The binder, a nanobody, covered a surface of helices and loops on a glutaredoxin domain-containing protein from seed plants (Spermatophyta). A short stretch of tyrosine, cysteine and glycine ran from a loop into a helix there, among lysines, arginines and an aspartate. All structures and outcomes described here came from a structural model and are plausible predictions, unverified by measurement.

Target: MGSMFSSPQFSKEQMEAALTKAKQIVSSNPVVVFSKTYCGYCTRVKKLLSQLGATFKVIELDRESDGDEVQAALLEWTKQRTVPNVFIGGEHVGGCDSVLEKHQQGKLLPMLKDAAAIPNNPAKV

Starting nanobody: QVQLVESGGGLVQAGGSLRLSCVVSGSDISKYMLGWYRQAPGKQRELVAAIDPRDELDYVDSVKGRFTISKDNAKKTVYLQMNSLKPEDTADYFCNLQSESDGDYNVWGQGTQVTVSS

The predicted pose of the binder on its target:
Amino acid sequence: MGSMFSSPQFSKEQMEAALTKAKQIVSSNPVVVFSKTYCGYCTRVKKLLSQLGATFKVIELDRESDGDEVQAALLEWTKQRTVPNVFIGGEHVGGCDSVLEKHQQGKLLPMLKDAAAIPNNPAKV
Amino acid sequence: QVQLVESGGGLVQAGGSLRLSCVVSGSDISKYMLGWYRQAPGKQRELVAAIDPRDELDYVDSVKGRFTISKDNAKKTVYLQMNSLKPEDTADYFCNLQSESDGDYNVWGQGTQVTVSS
Repeated sequence: MGSMFSSPQFSKEQMEAALTKAKQIVSSNPVVVFSKTYCGYCTRVKKLLSQLGATFKVIELDRESDGDEVQAALLEWTKQRTVPNVFIGGEHVGGCDSVLEKHQQGKLLPMLKDAAAIPNNPAKV
Repeated sequence: QVQLVESGGGLVQAGGSLRLSCVVSGSDISKYMLGWYRQAPGKQRELVAAIDPRDELDYVDSVKGRFTISKDNAKKTVYLQMNSLKPEDTADYFCNLQSESDGDYNVWGQGTQVTVSS
């Protein structure tokens, strides 16, 4: 049984399966953060989202048996290899810098509300 | 080859202070996120504090107001000033250097033990 980590990095079947999985997770959750447990920028993003009261799904790629495949699929899909890799309302937002920029511009909270990631509570806006 | 060497750990009484240092060789540090992580026996390694290229800081809630991360780019050194130490701060402390643009690039030090006695 040959290794799938040489050339190409993963088989067509592995890449298709990982991409399908990533898209299903993204479509099924208001916010998805693809992350790694030791990543400082990932922690920063997760903390911001939590402070805003958002519901978000975290996928820790370093804890998933297919984490490398999913990360490769995310690169192909979004052109972003890095973590955190953030989706809101099914749309790719980007990494830590992109999320923080949206927040600084006052756009992040409306995006989260539009995706139904935050309860409609005017006292928290 | 980038290497990180921690120092400053040891045994200290509760309420005391320690200053950890991490010297980086083989690279400048100005473009990386530098951080301190800790791992107590039987627990997962957790972020304690981080400082990024723009000097933005992150702390775990349990150390806010007690610990201060800082760096000196010229000396290629990152510090963790640890005040008002508690027994639950007992752990191995690890220095880490991470690239913002590559989630796979990170470098760890070998760790320095901090033991806080009551």

Residues are numbered sequentially along each chain, not by an antibody scheme. The nanobody met the target through its framework and its three variable loops, CDR1 to CDR3. Each trial altered the baseline, the best design up to that point.

## Trial 1: Met33

Methionine 33, which lay in CDR1 against the target's Gly40 and Tyr41, was mutated to tryptophan. Computed binding went down, and the mutation was dropped. Tryptophan touched the same residues, but the salt bridge from binder Asp61 to target Lys47 was lost, suggesting that the larger ring disturbed the fit elsewhere.

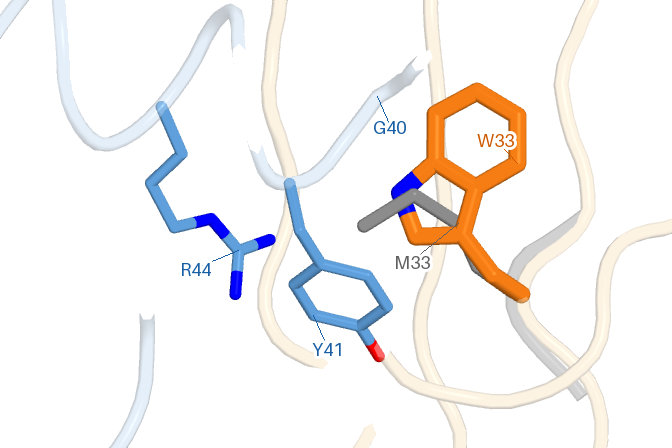
Methionine 33 to tryptophan, with the old side chain in gray, the new in orange, and target Gly40, Tyr41 and Arg44 in blue. Dashes in these pictures mark polar contacts in a single prediction; the text counts only contacts that most of the models share.

## Trial 2: Asp58

The mutation of aspartate 58 to lysine reversed a CDR2 charge that had formed a salt bridge with target Arg44. By the model, the variant was far less likely to bind. It could not be placed reliably, probably because repulsion had replaced attraction to the arginine.

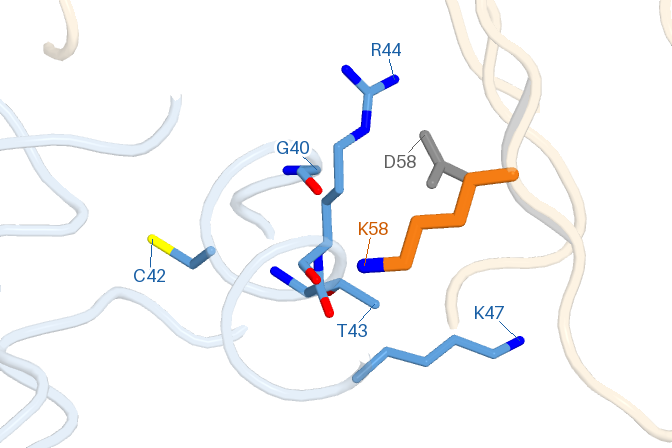
Aspartate 58 to lysine, overlaid on the baseline pose near target Thr43, Arg44 and Lys47.

## Trial 3: Asp52 and Asn106

Aspartate 52 was changed to valine and asparagine 106 to isoleucine. Asp52, in CDR2, had rested on target Tyr41 and paired with Arg44, while Asn106, in CDR3, had leaned on target Tyr38. The result was far inferior by the score. No dependable pose emerged; losing the salt bridge may have contributed, but the two effects could not be separated.

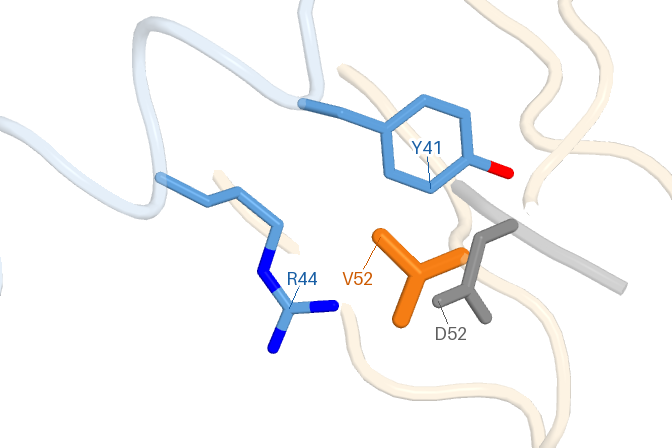
Aspartate 52 to valine, beside target Tyr41 and Arg44.

## Trial 4: Asp52

Aspartate 52 to asparagine removed the charge facing target Arg44 while keeping nearly the same shape against Tyr41. Computed binding fell sharply, and the binder's placement became uncertain. So conservative a substitution pointed to the negative charge itself as the important feature.

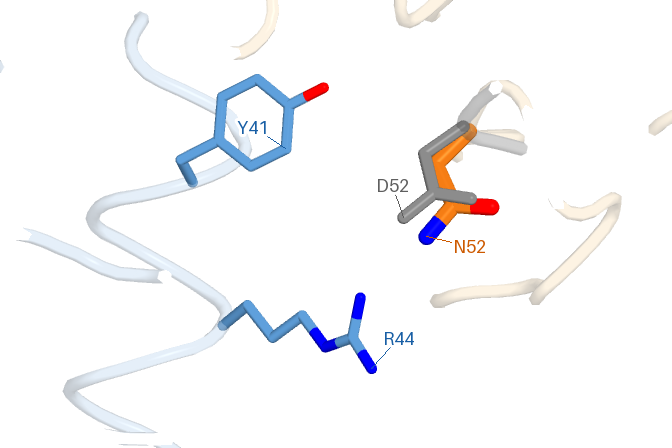
Aspartate 52 to asparagine, beside target Tyr41 and Arg44.

## Trial 5: Arg54 and Tyr59

In CDR2, arginine 54 was mutated to tyrosine and tyrosine 59 to aspartate. Arg54 had paired with target Asp97 while sitting near the like charge of Arg44, and the backbone of Tyr59 had hydrogen-bonded to target Lys47. This design was inferior by the score. The backbone bond survived, as such bonds often do when a side chain changes, but Tyr54 found no lasting partner. The lost salt bridge may have outweighed any relief from repulsion.

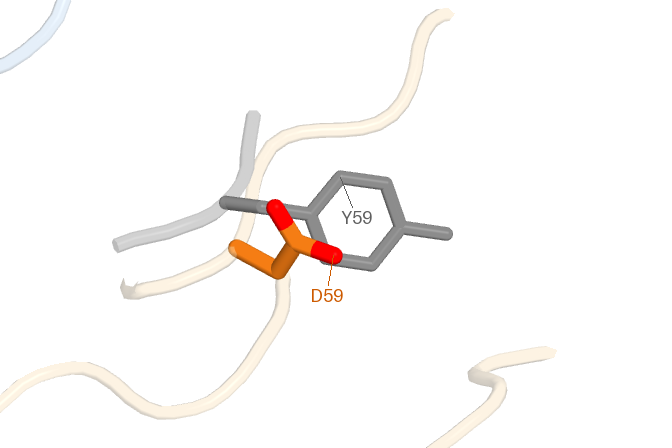
Tyrosine 59 to aspartate, with no target residue near enough to be drawn.

## Trial 6: Pro53

Proline 53, a CDR2 residue that only grazed target Tyr41, was mutated to tyrosine. The model judged the variant less likely to bind. Tyrosine made the same marginal contact, so the contacts did not explain the loss; proline may have helped shape the loop.

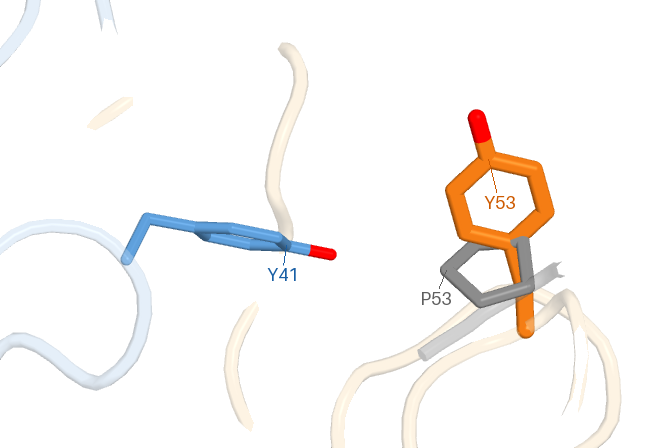
Proline 53 to tyrosine, near target Tyr41.

## Trial 7: Glu100

With the starting design still the baseline, glutamate 100 was mutated to phenylalanine. This CDR3 residue had touched target Tyr41, close to the like charge of Asp97. Computed binding went up greatly, and the variant became the baseline. Phe100 nestled against the target's Tyr38, Cys39, Tyr41, Thr82 and Val83. The ring probably buried a largely nonpolar patch while also ending the repulsion.

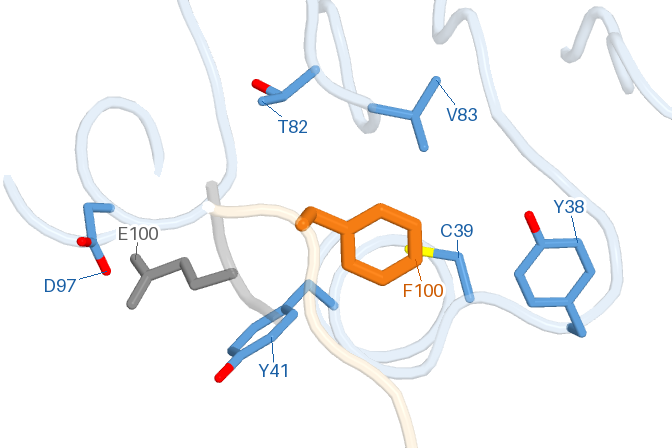
Glutamate 100 to phenylalanine, among target Tyr38, Cys39, Tyr41, Thr82, Val83 and Asp97.

## Trial 8: Met33

Methionine 33 to leucine altered the side chain resting on target Gly40 and Tyr41. By the score it was far inferior to the new baseline, and no pose could be trusted. Glycine leaves the target's backbone exposed, and slender, flexible methionine may have fitted there better than either branched leucine or bulky tryptophan.

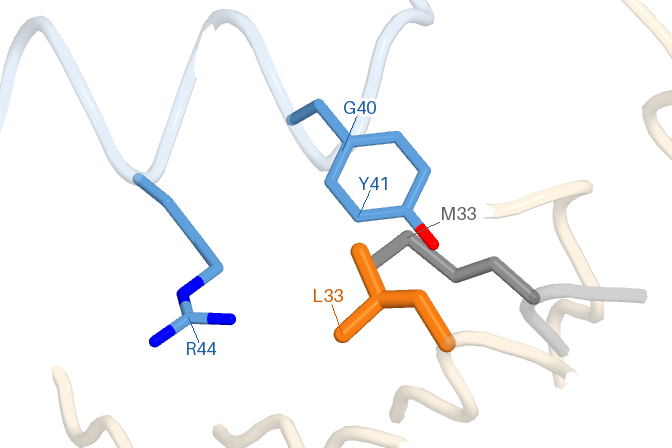
Methionine 33 to leucine, facing target Gly40, Tyr41 and Arg44.

## Trial 9: Met33 and Asp52

Methionine 33 to isoleucine was combined with aspartate 52 to valine, replacing residues that together contacted target Gly40, Tyr41 and Arg44. Binding became much less likely, by the model. The complex had no well-defined arrangement. Branching at position 33 and lost charge at 52 were both plausible causes.

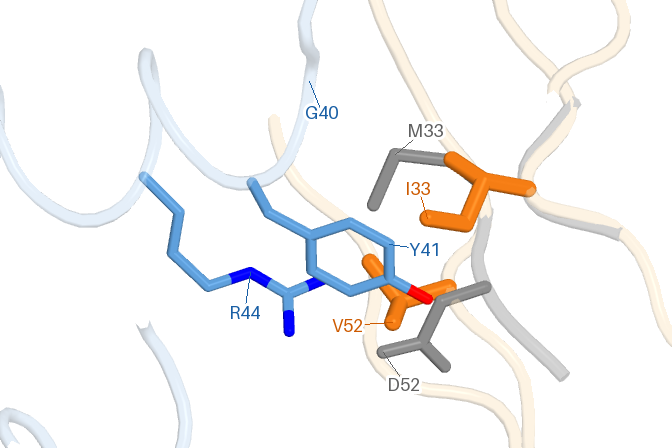
Methionine 33 to isoleucine and aspartate 52 to valine, overlaid on the baseline pose near target Gly40, Tyr41 and Arg44.

## Trial 10: Asp52 and Arg54

Aspartate 52 was mutated to glycine and arginine 54 to lysine. They had formed salt bridges with target Arg44 and Asp97, respectively. Computed binding dropped steeply, leaving the pose in doubt. Since lysine kept its positive charge, the missing aspartate was the likelier cause, though this trial did not isolate it.

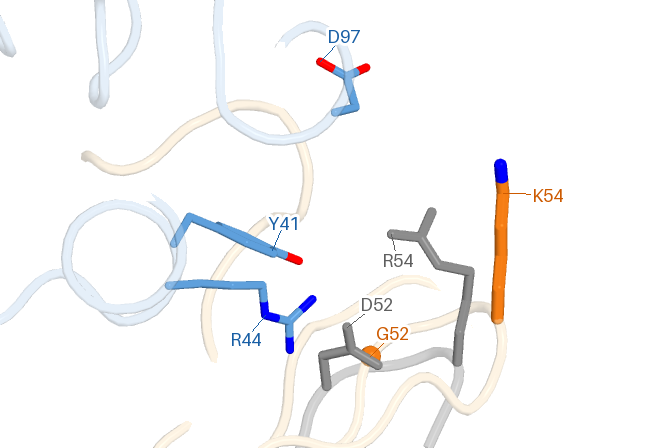
Aspartate 52 to glycine and arginine 54 to lysine, with target Tyr41, Arg44 and Asp97.

## Trial 11: Gly103 and Asp104

In CDR3, glycine 103 was changed to alanine and aspartate 104 to serine. Gly103 had brushed target Arg81, and Asp104 had lain against target Lys36 in a salt bridge. The pair proved far inferior by the score. The model gave no reliable placement, perhaps for want of that salt bridge, although alanine could also have altered the loop.

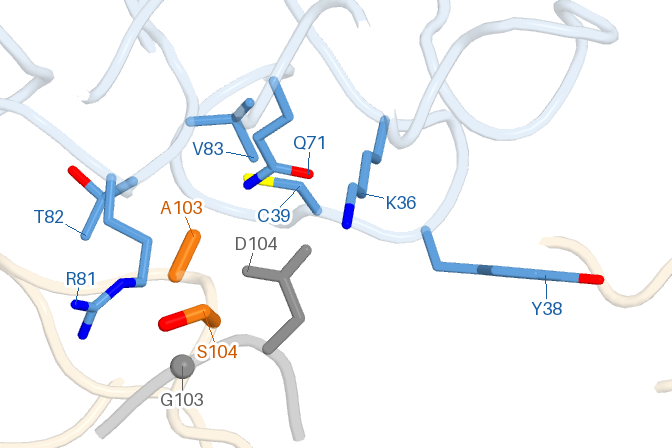
Glycine 103 to alanine and aspartate 104 to serine, near target residues including Lys36, Gln71 and Arg81.

## Trial 12: Glu56 and Asp102

Glutamate 56 was mutated to valine in CDR2, and aspartate 102 to alanine in CDR3. In the baseline, Glu56 only skimmed target Arg44, and Asp102 had no consistent partner. By the model, the variant was more likely to bind, and both mutations were carried forward. Val56 settled against Arg44, while Ala102 still made no steady contact. Valine may have suited the hydrocarbon stem of the arginine, but neither mutation could be credited alone.

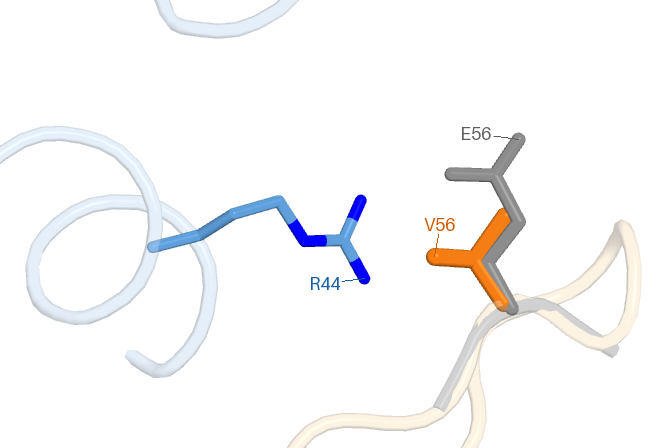
Glutamate 56 to valine, beside target Arg44.

## Trial 13: Met33

Methionine 33 to tryptophan was tried on the updated baseline, where methionine still met target Gly40 and Tyr41. Computed binding went down a long way. Unlike in the first trial, no convincing pose remained, which again suggested too little room for the ring.

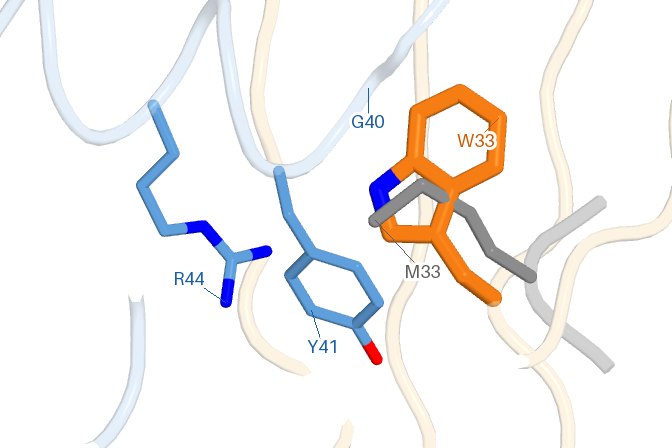
Methionine 33 to tryptophan, with target Gly40, Tyr41 and Arg44.

## Trial 14: Asp104

Aspartate 104, which paired with target Lys36 and by now hydrogen-bonded to Gln71, was mutated to tyrosine. The score marked this design as far inferior. Tyr104 instead lay against target Tyr38 and formed a hydrogen bond with it. These new contacts apparently could not replace those of a small, charged side chain.

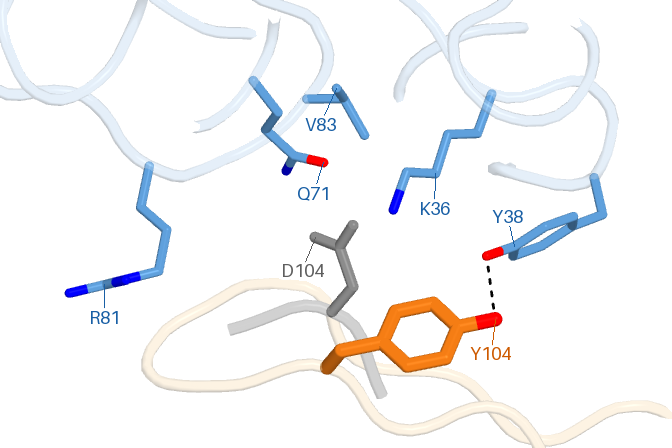
Aspartate 104 to tyrosine, near target residues including Lys36, Tyr38 and Gln71.

## Trial 15: Phe100

Phenylalanine 100 to leucine replaced the ring lying on target Tyr38, Cys39, Tyr41, Thr82 and Val83. The design was much less likely to bind, by the model. Leucine reached only Tyr41, and binder Asp104 lost its packing against target Lys36. Nonpolar character alone seemed insufficient without the breadth of the ring.

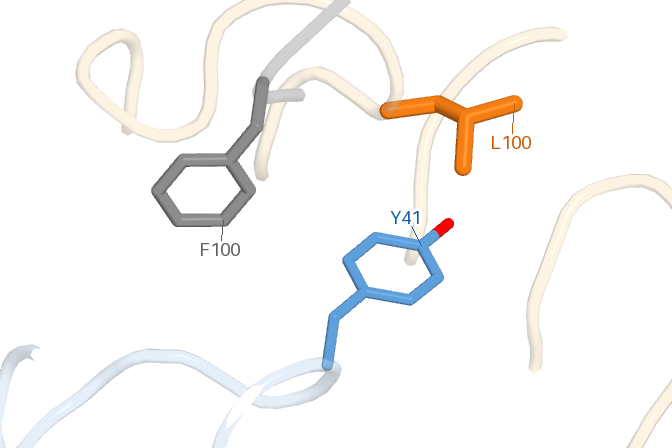
Phenylalanine 100 to leucine beside target Tyr41, with the old binder overlaid on the new pose.

## Trial 16: Asn106

Asparagine 106, which leaned on target Tyr38, was mutated to glycine. A large fall in computed binding followed. Gly106 held no stable contact, the binder shifted, and its Phe100 came away from target Tyr38, Cys39 and Val83. The asparagine had probably helped hold CDR3 in position.

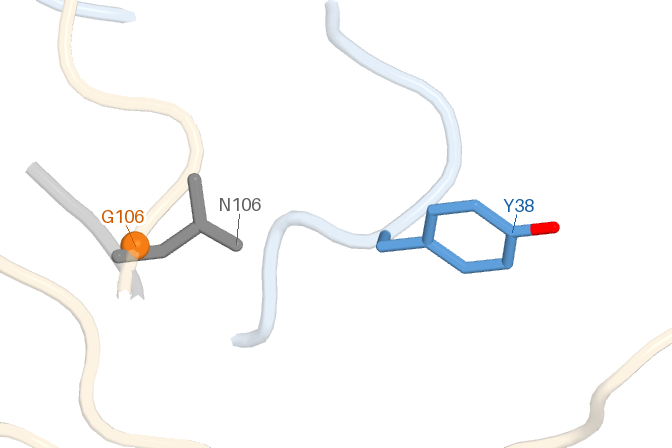
Asparagine 106 to glycine, beside target Tyr38.

## Trial 17: Gln98 and Phe100

Glutamine 98 was mutated to arginine, and phenylalanine 100 to leucine. In CDR3, Gln98 had hydrogen-bonded to the backbone of target Tyr38 and Gly40, next to the patch under Phe100. The variant was far inferior by the score, and its position was unresolved. Leucine alone had already been costly, so the arginine's share was unclear.

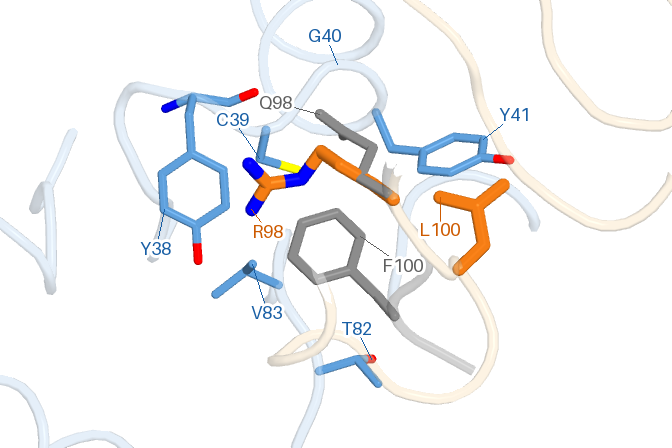
Glutamine 98 to arginine and phenylalanine 100 to leucine, overlaid on the baseline pose near target Tyr38, Gly40 and Tyr41.

## Trial 18: Gly103

Glycine 103, in glancing contact with target Arg81, was mutated to phenylalanine. Computed binding went up, and the mutation was kept. Phe103 itself only brushed target Arg81 and Thr82. However, binder Phe100 gained a backbone hydrogen bond to Thr82, and binder Asp104 now touched Thr82 and hydrogen-bonded to the backbone of target Val83. The benefit was probably indirect, through a better-seated loop.

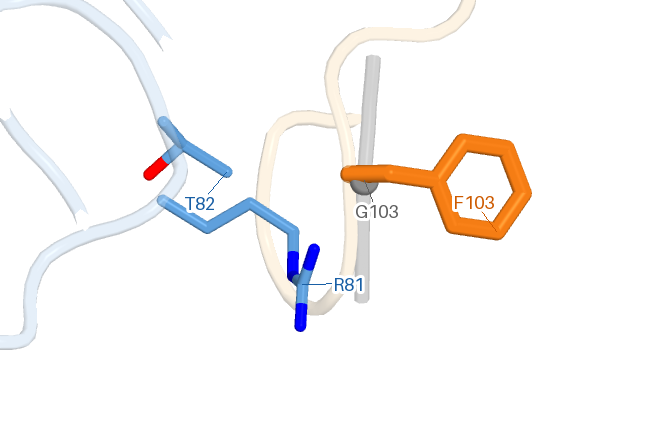
Glycine 103 to phenylalanine, near target Arg81 and Thr82.

## The resulting design

The best design carried glutamate 56 to valine, glutamate 100 to phenylalanine, aspartate 102 to alanine and glycine 103 to phenylalanine. It was far superior to the start by the score, and its interface was predicted with confidence.

Final nanobody: QVQLVESGGGLVQAGGSLRLSCVVSGSDISKYMLGWYRQAPGKQRELVAAIDPRDVLDYVDSVKGRFTISKDNAKKTVYLQMNSLKPEDTADYFCNLQSFSAFDYNVWGQGTQVTVSS

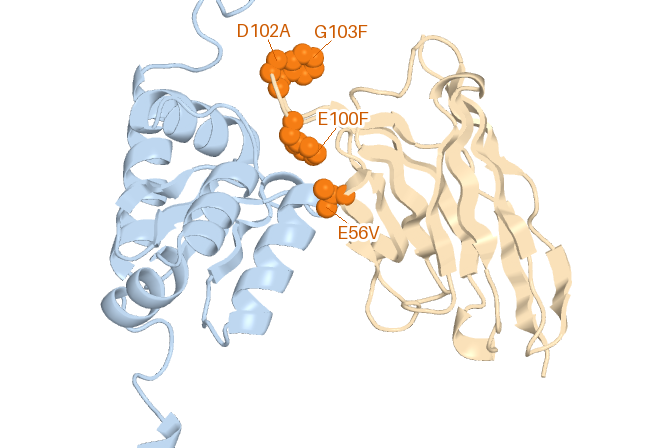
The final complex, with the target in pale blue, the binder in pale orange, and side chains that differ from the start as orange spheres.

The predictions favored a binder with a broad aromatic ring at position 100, covering the target's Tyr38, Cys39, Tyr41 and Val83, and a flexible methionine at 33 against target Gly40 and Tyr41. They favored aspartates at 52 and 58 for target Arg44, and at 104 for target Lys36 and Gln71. Asparagine at 106 appeared to steady CDR3, proline was preferred to tyrosine at 53, and phenylalanine to glycine at 103. The binder also retained Arg54 opposite target Asp97 and Gln98 against the target's backbone, though neither was varied alone.

Acidic residues seemed useful only where they had a firm partner, since the loosely engaged pair at 56 and 102 could give way to small nonpolar ones. The changes to avoid, by these predictions, were removing or reversing the paired aspartate charges, putting a branched or bulky residue at 33, stripping the side chain from 106, and placing an acid or a smaller aliphatic residue at 100.